Q: Which surface of the target does this minibinder cover?

A: It lies along several helices of the bacterial flagellar protein FlgN, where hydrophobic patches alternate with polar and charged side chains.

Q: Here is FlgN: MASLIEELISVLDKEHEIYKELIPIAREKTQIIVKNDTTALQEITAKEQKAIDKITALENSRGKLMEDIKTVLGKRNENLNLATLIGLLDRQPEEKQKLSLLHDKLKETVGVLVDINNRNKTLIQQSLEMIEFNMNFLQSARMAPGDNTYTKSASQKSENLGSGIFDAKQ

And here is the starting binder: MEILEEMKKILKKLFEKVEKDKDLDPETKLKEALKIAFLLEIIDIKEIRERVKEEEPSPEEFEELMKMFMEIIEEAQ

Backbone model:
């Protein structure tokens, strides 16, 4: 049991280090989003995804460790999360304290990261809305010079998407 | 369970394809890049919260993600 808990701590420490590395990456991504630089956006996203892939591999290792821990505890058919496991370690106070501290640090670091990621998500959504607004404005300007009804491209520029059956009901 | 990781693999490949496509006009390229980045962000937030904050997945959120994914793939055709 003690060696399984030490291995779990080691995996969680490695995850925590990667989450900490992701924070400055996510902050840099904020600046890139507002610049509309598609090359930089692809590059920073690839860097972010490589770090997240490492976390995914560590999560697989954690899953196997949790299955081994459940087997030793006689709880193989139960969903055992980290908080519940910590509650079961009253007779191993040093391991309990280490896991509890690490769990708290993980939640704090992930909280900061998720906040930055939510802001990045909102900024991306706002950029998409601005693109749509500009396209609608240009479509209105095109209508003013004259109606062009003979091409599919002109049809797209003048198209109300809800008017696909307007010719039948009008 | 592992469907989100497969979606991310496809989205990452599509992102590279869009960035390298010299025939796309800049506004279309930006729009597609932002849509891909948006969906990757949503997936990453969801997985990170589930892994560390021990939140359970929502079937409704998954259905929304799948719709957004299919729209992006369809536009890339």
């Amino acid at each position: 049991m003690a060696s399984l808990i030490e291995e779990l701590i080691s995996v969680l420490d490695k995850e925590h280090e990667i989450y900490k590395e992701l924070i400055p990456i996510a902050r840099e991504k904020t600046q890139i989003i507002v610049k509309n630089d598609t090359t930089a956006l692809q590059e920073i996203t690839a860097k972010e995804q490589k770090a997240i892939d490492k976390i995914t591999a560590l999560e697989n290792s954690r899953g196997k460790l949790m299955e081994d821990i459940k087997t030793v505890l006689g709880k193989r058919n139960e969903n055992l999360n980290l908080a519940t496991l910590i509650g079961l370690l009253d007779r191993q106070p040093e391991e309990k304290q280490k896991l509890s501290l690490l769990h708290d640090k993980l939640k704090e670091t992930v909280g900061v990261l998720v906040d930055i990621n939510n802001r990045n998500k909102t900024l991306i959504q706002q950029s998409l809305e601005m693109i749509e607004f500009n396209m609608n404005f240009l479509q209105s300007a095109r209508m003013a010079p004259g109606d062009n009804t003979y091409t599919k491209s002109a049809s797209q520029k003048s198209e109300n998407l809800g008017s696909g059956i307007f010719d039948a009901k009008q | 369970m592992e469907i989100l990781e497969e979606m991310k693999k496809i989205l990452k490949k599509l992102f590279e394809k869009v960035e390298k496509d010299k025939d796309l006009d800049p506004e279309t390229k930006l729009k597609e890049a932002l849509k891909i980045a948006f969906l990757l962000e949503i997936i990453d937030i969801k997985e990170i919260r589930e892994r560390v904050k021990e939140e359970e997945p929502s079937p409704e959120e998954f259905e929304e993600l799948m719709k957004m994914f299919m729209e992006i793939i369809e536009e890339a055709q």

How firm is the evidence?

A: All structures and binding effects here are computed, and only experiments could confirm them.

Q: With that binder as the template, what do its mutations Phe15→Tyr and Lys35→Gln do?

A: Phe15, in the first helix, rests against FlgN's Leu41, Gln42 and Thr45; Lys35, in the second, meets its Leu128. The mutant ranks far lower and has no reliable modelled position. Burying tyrosine's hydroxyl may be costly, though either mutation could be responsible.

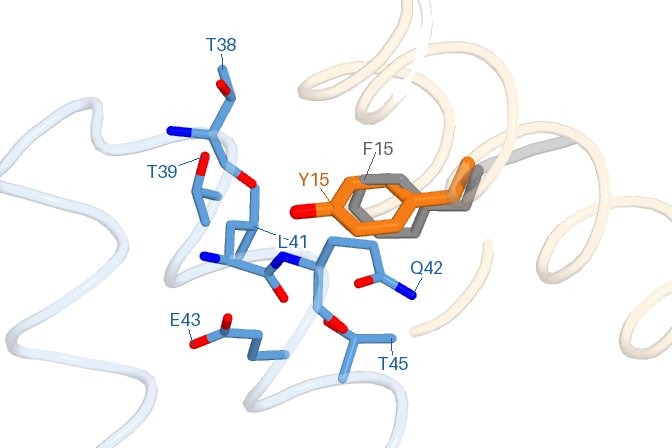
Phe15→Tyr overlaid on the template's pose near FlgN's Leu41, Gln42 and Thr45, with the old side chain gray, the new orange and target residues blue. Throughout, dashed lines are the polar contacts of just the one model drawn; a bond that most other predictions lack is treated as absent in the text.

Q: What about Glu19→Met with Phe38→Tyr?

A: Glu19, in the first helix, hydrogen-bonds to FlgN's Thr39 and touches Gln42; Phe38, in the second, covers its Lys121, Ile124 and Gln125. Predicted affinity is far lower. Met19 touches the target's Thr38 and Gln42 without hydrogen bonds, while Tyr38 keeps the same partners. Methionine's fit or the added hydroxyl could be at fault.

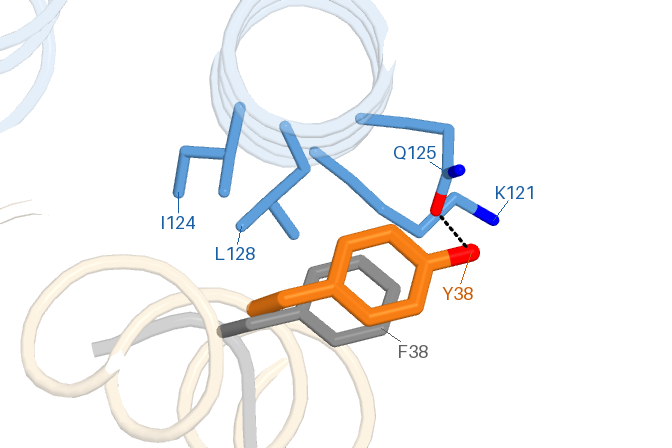
Phe38→Tyr beside FlgN's Lys121, Ile124 and Gln125.

Q: And Glu19→Tyr with Ile45→Asn?

A: Glu19 bonds to FlgN's Thr39, and Ile45, in the second helix, sits against its Asn117, Asn118 and Lys121. This pair ranks far lower, with the binder's placement uncertain. Tyrosine may be too bulky, and asparagine probably sacrifices hydrophobic packing.

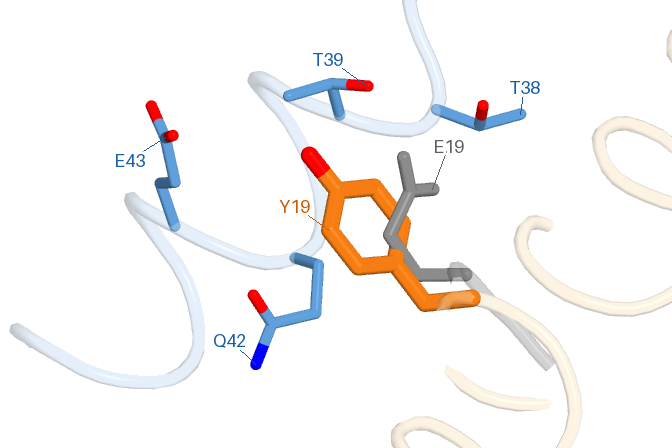
Glu19→Tyr overlaid on the template's pose near FlgN's Thr39 and Gln42.

Q: How do Lys12→Met and Pro59→Lys fare?

A: Lys12, in the first helix, touches FlgN's Gln49 and forms a salt bridge with Asp53; Pro59, in the third, has no lasting partner. The mutant ranks higher and becomes the template. Met12 lies across the target's Thr45, Ala46 and Gln49, while Lys59 gains no steady contact. Nonpolar packing may outweigh the lost salt bridge, though replacing proline could also matter.

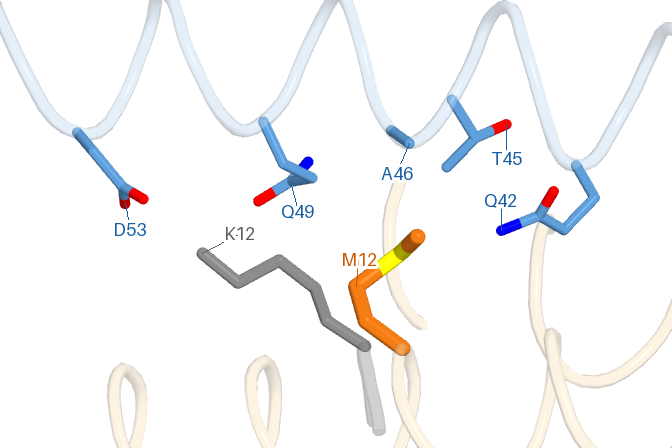
Lys12→Met beside FlgN's Thr45, Ala46, Gln49 and Asp53.

Q: What happens with Glu19→Ala and Glu41→Gln?

A: In this template Glu19 hydrogen-bonds to FlgN's Thr38 and Thr39. Glu41, in the second helix, forms a salt bridge with the target's Lys29 but sits near its negative Glu48. Predicted affinity is essentially unchanged, so the template stays. Ala19 touches only FlgN's Gln42, and Gln41 hydrogen-bonds to its Lys29 and Asn117. Reduced repulsion may balance the lost interactions.

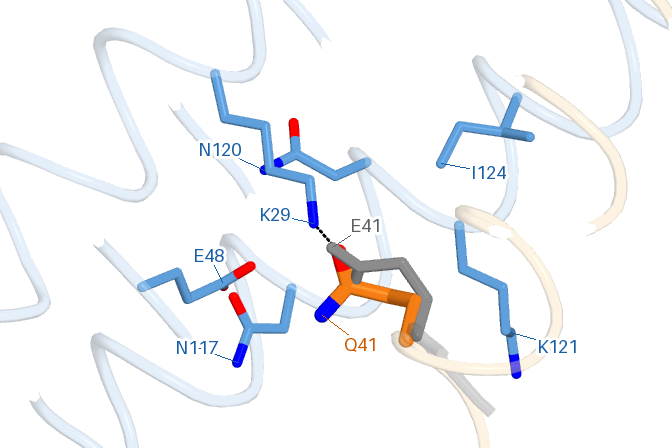
Glu41→Gln among FlgN's Lys29, Glu48 and Asn117.

Q: And Glu19→Leu with Glu71→Ala?

A: Glu19 holds those two threonines, while Glu71, in the third helix, grazes FlgN's Ile165. The mutant ranks lower. Leu19 meets the target's Thr38 and Gln42 but misses Thr39, and Ala71 has no stable partner. Leucine's shape may compensate poorly for the lost hydrogen bonds.

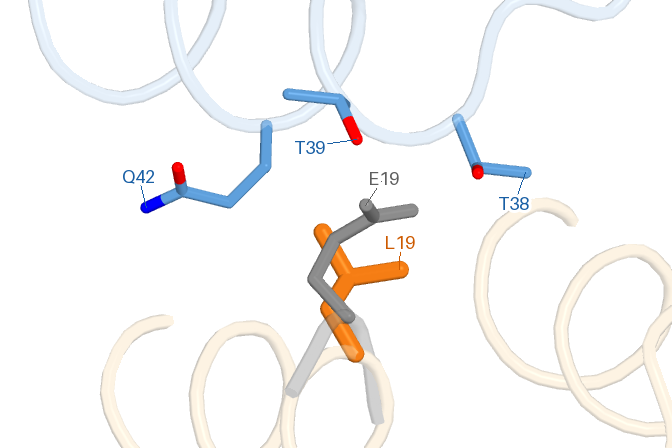
Glu19→Leu beside FlgN's Thr38, Thr39 and Gln42.

Q: What about Phe15→Leu and Leu30→Ile?

A: Phe15 covers FlgN's Leu41, Gln42 and Thr45; Leu30, in the second helix, meets its Asn36, Thr38 and Ile131. Predicted affinity is lower. Ile30 keeps those partners, but Leu15 no longer reaches the target's Leu41, suggesting that the ring's reach matters.

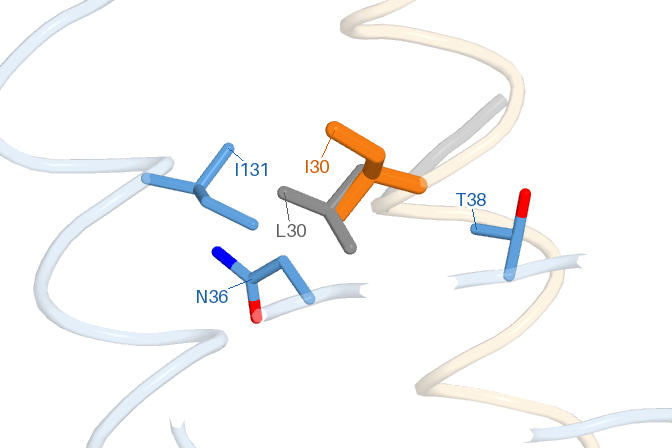
Leu30→Ile beside FlgN's Asn36, Thr38 and Ile131.

Q: How about Glu41→His with Asp44→Glu?

A: Glu41 pairs with FlgN's Lys29. Asp44, a turn along, hydrogen-bonds to its Gln49 and touches Ile52, close to Glu48. This mutant ranks lower. His41 hydrogen-bonds to the target's Lys29 and Asn117 backbone, while Glu44 trades Gln49 for Asn117 and remains near Glu48. The new contacts may not repay the lost salt bridge and Gln49 bond.

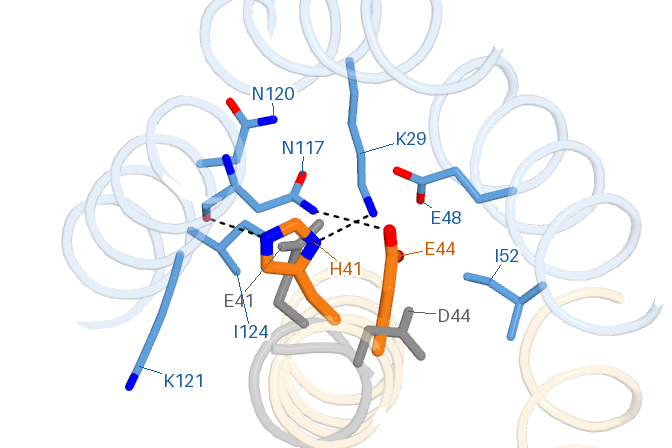
Glu41→His and Asp44→Glu among FlgN's Lys29, Glu48, Ile52 and Asn117.

Q: What do Phe15→Tyr and Lys29→Leu do?

A: Phe15 covers the patch around FlgN's Leu41, and the binder's own Lys29, in the second helix, brushes the target's Thr38. Predicted affinity is much lower, and no dependable arrangement emerges. Both Tyr15 mutants behave this way, which casts suspicion on the hydroxyl without isolating it.

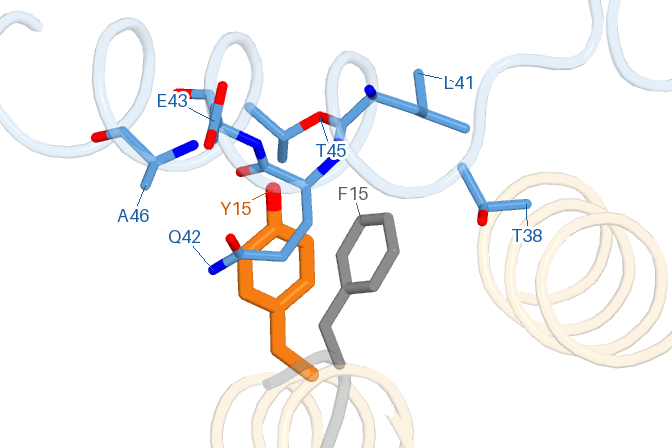
Phe15→Tyr overlaid on the template's pose near FlgN's Leu41, Gln42 and Thr45.

Q: And Glu19→His with Ala37→Trp?

A: Glu19 bonds to FlgN's Thr38 and Thr39; Ala37, in the second helix, touches its Leu41. The pair ranks far lower. His19 only skims the target, and Trp37 reaches FlgN's Leu41 and Ile124. The binder's Met12 loses the target's Ala46 and Gln49, so added bulk may displace the first helix.

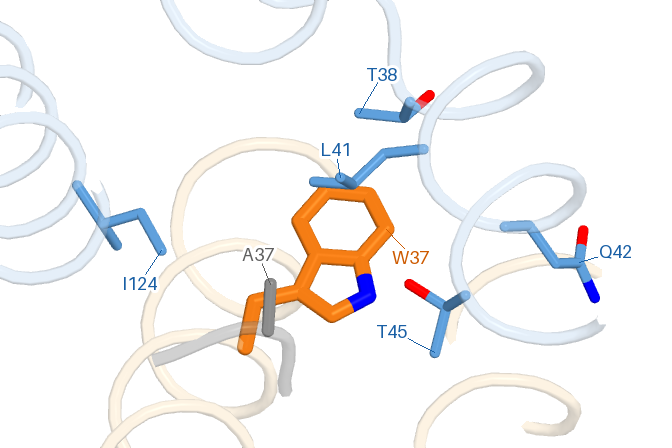
Ala37→Trp beside FlgN's Leu41 and Ile124.

Q: What about Lys8→Ala and Met68→Phe?

A: Lys8, in the first helix, hydrogen-bonds to FlgN's Gln49; Met68, in the third, touches its Ile165. The mutant ranks far lower, with no trustworthy contacts to explain why. Losing the bond or crowding the binder's fold could contribute.

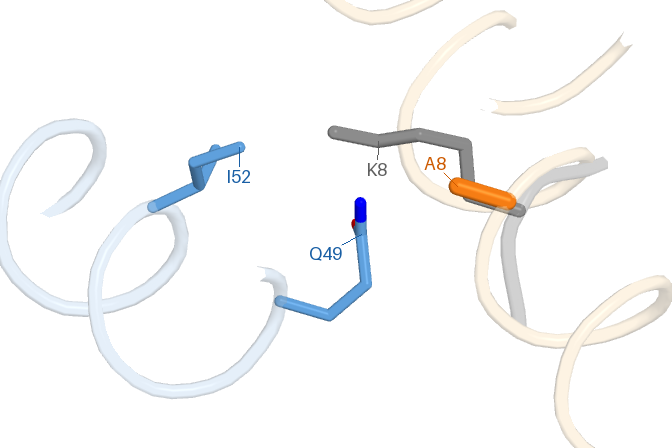
Lys8→Ala overlaid on the template's pose near FlgN's Gln49 and Ile52.

Q: How do Glu19→Val and Lys53→Phe fare?

A: Glu19 bonds to the two threonines, while Lys53, ending the second helix, has no consistent target contact. Predicted affinity is higher, making this the template. Val19 fits against FlgN's Thr38, Thr39 and Gln42. Phe53 meets its Lys107 and Val110, and the binder's Val52 also gains Lys107. Compact valine and the added aromatic surface may both help, but their shares are unknown.

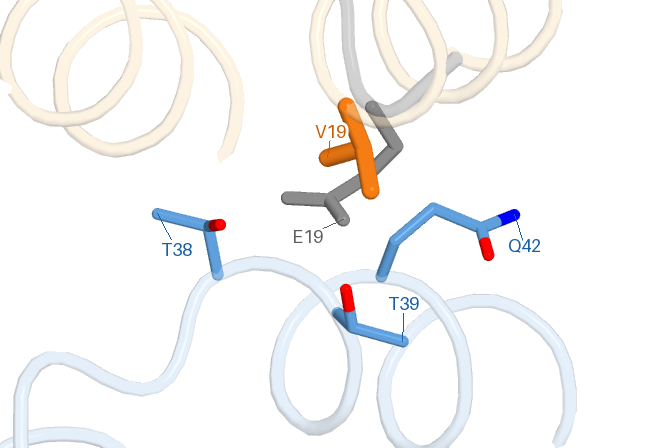
Glu19→Val beside FlgN's Thr38, Thr39 and Gln42.

Q: What happens with Glu16→Thr and Ala37→Glu?

A: Glu16, in the first helix, grazes FlgN's Gln42, and Ala37 touches its Leu41. The mutant ranks about level with the template, which stays. Thr16 hydrogen-bonds to the target's Gln42; Glu37 forms a salt bridge with its Lys29 and a hydrogen bond with Thr45. Repulsion from FlgN's nearby Glu48 may cancel these gains.

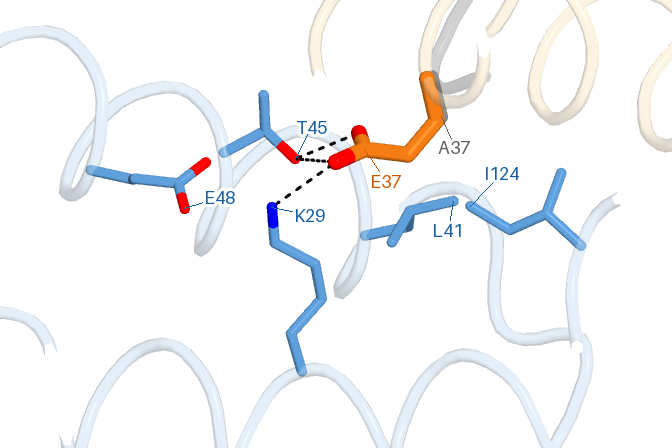
Ala37→Glu among FlgN's Lys29, Thr45 and Glu48.

Q: And Leu34→Phe with Ile42→Leu?

A: In the second helix, Leu34 meets FlgN's Ile124, Ser127 and Leu128, and Ile42 its Lys121. Predicted affinity hardly moves, and neither mutation is kept. Leu42 retains its partner and Phe34 adds the target's Asn36, Thr38 and Leu41, but the binder's Leu30 loses Thr38. Packing may simply be redistributed.

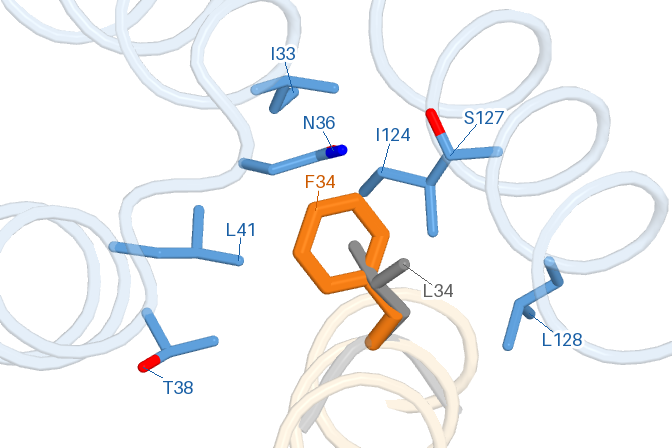
Leu34→Phe among FlgN's Thr38, Leu41, Ile124 and Leu128.

Q: What about Met12→Tyr and Asp44→His?

A: Met12 spans FlgN's Thr45, Ala46 and Gln49; Asp44 bonds to that Gln49 and touches Ile52. The mutant ranks lower. Tyr12 hydrogen-bonds to the target's Gln49 and Thr45 backbone but leaves Ala46, and His44 keeps only Ile52. The binder's Lys8 also loses its Gln49 bond, suggesting a disrupted polar network.

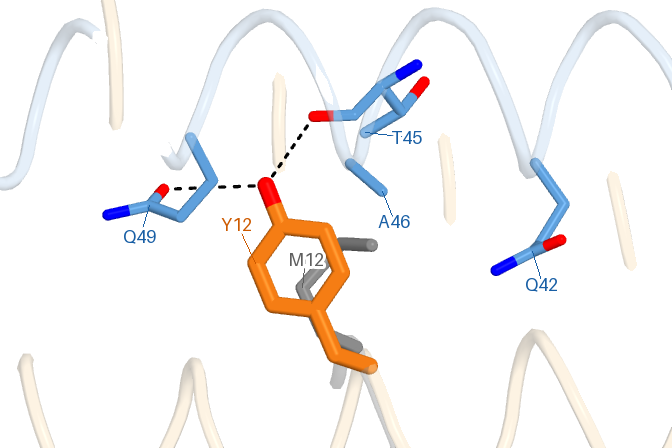
Met12→Tyr beside FlgN's Thr45, Ala46 and Gln49.

Q: Which design ranks highest overall?

A: The one carrying Lys12→Met, Glu19→Val, Lys53→Phe and Pro59→Lys, which ranks far higher than the start and has a confidently predicted interface: MEILEEMKKILMKLFEKVVKDKDLDPETKLKEALKIAFLLEIIDIKEIRERVFEEEPSKEEFEELMKMFMEIIEEAQ

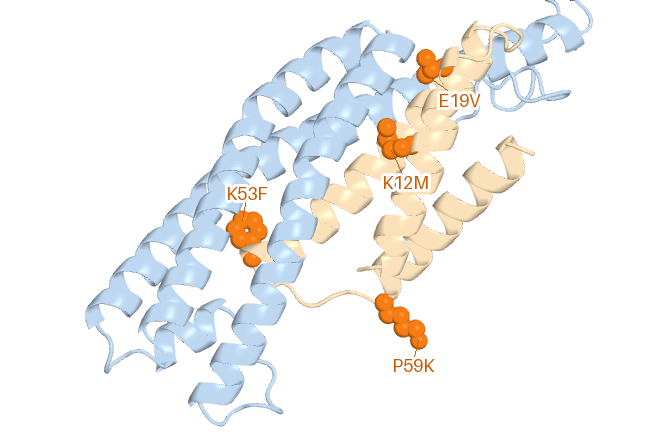
The final complex, with FlgN pale blue, the binder pale orange and side chains that differ from the start as orange spheres.

Q: What does FlgN want from a binder?

A: The predictions favor fitted nonpolar side chains at binder positions 12, 15 and 19: methionine, phenylalanine and valine, facing FlgN from Thr38 to Gln49. In the second helix, Leu30, Leu34, Phe38, Ile45, Ile48, Val52 and Phe53 extend that hydrophobic surface. Among polar contacts, they favor keeping Lys8 and Asp44 bonded to the target's Gln49, and glutamate or glutamine at position 41 beside its Lys29.

They disfavor tyrosine at binder positions 12, 15 and 38, larger replacements for Val19, tryptophan at 37 and asparagine at 45. Because the mutations come in pairs, each preference remains an inference, and extra contacts alone do not ensure higher predicted affinity.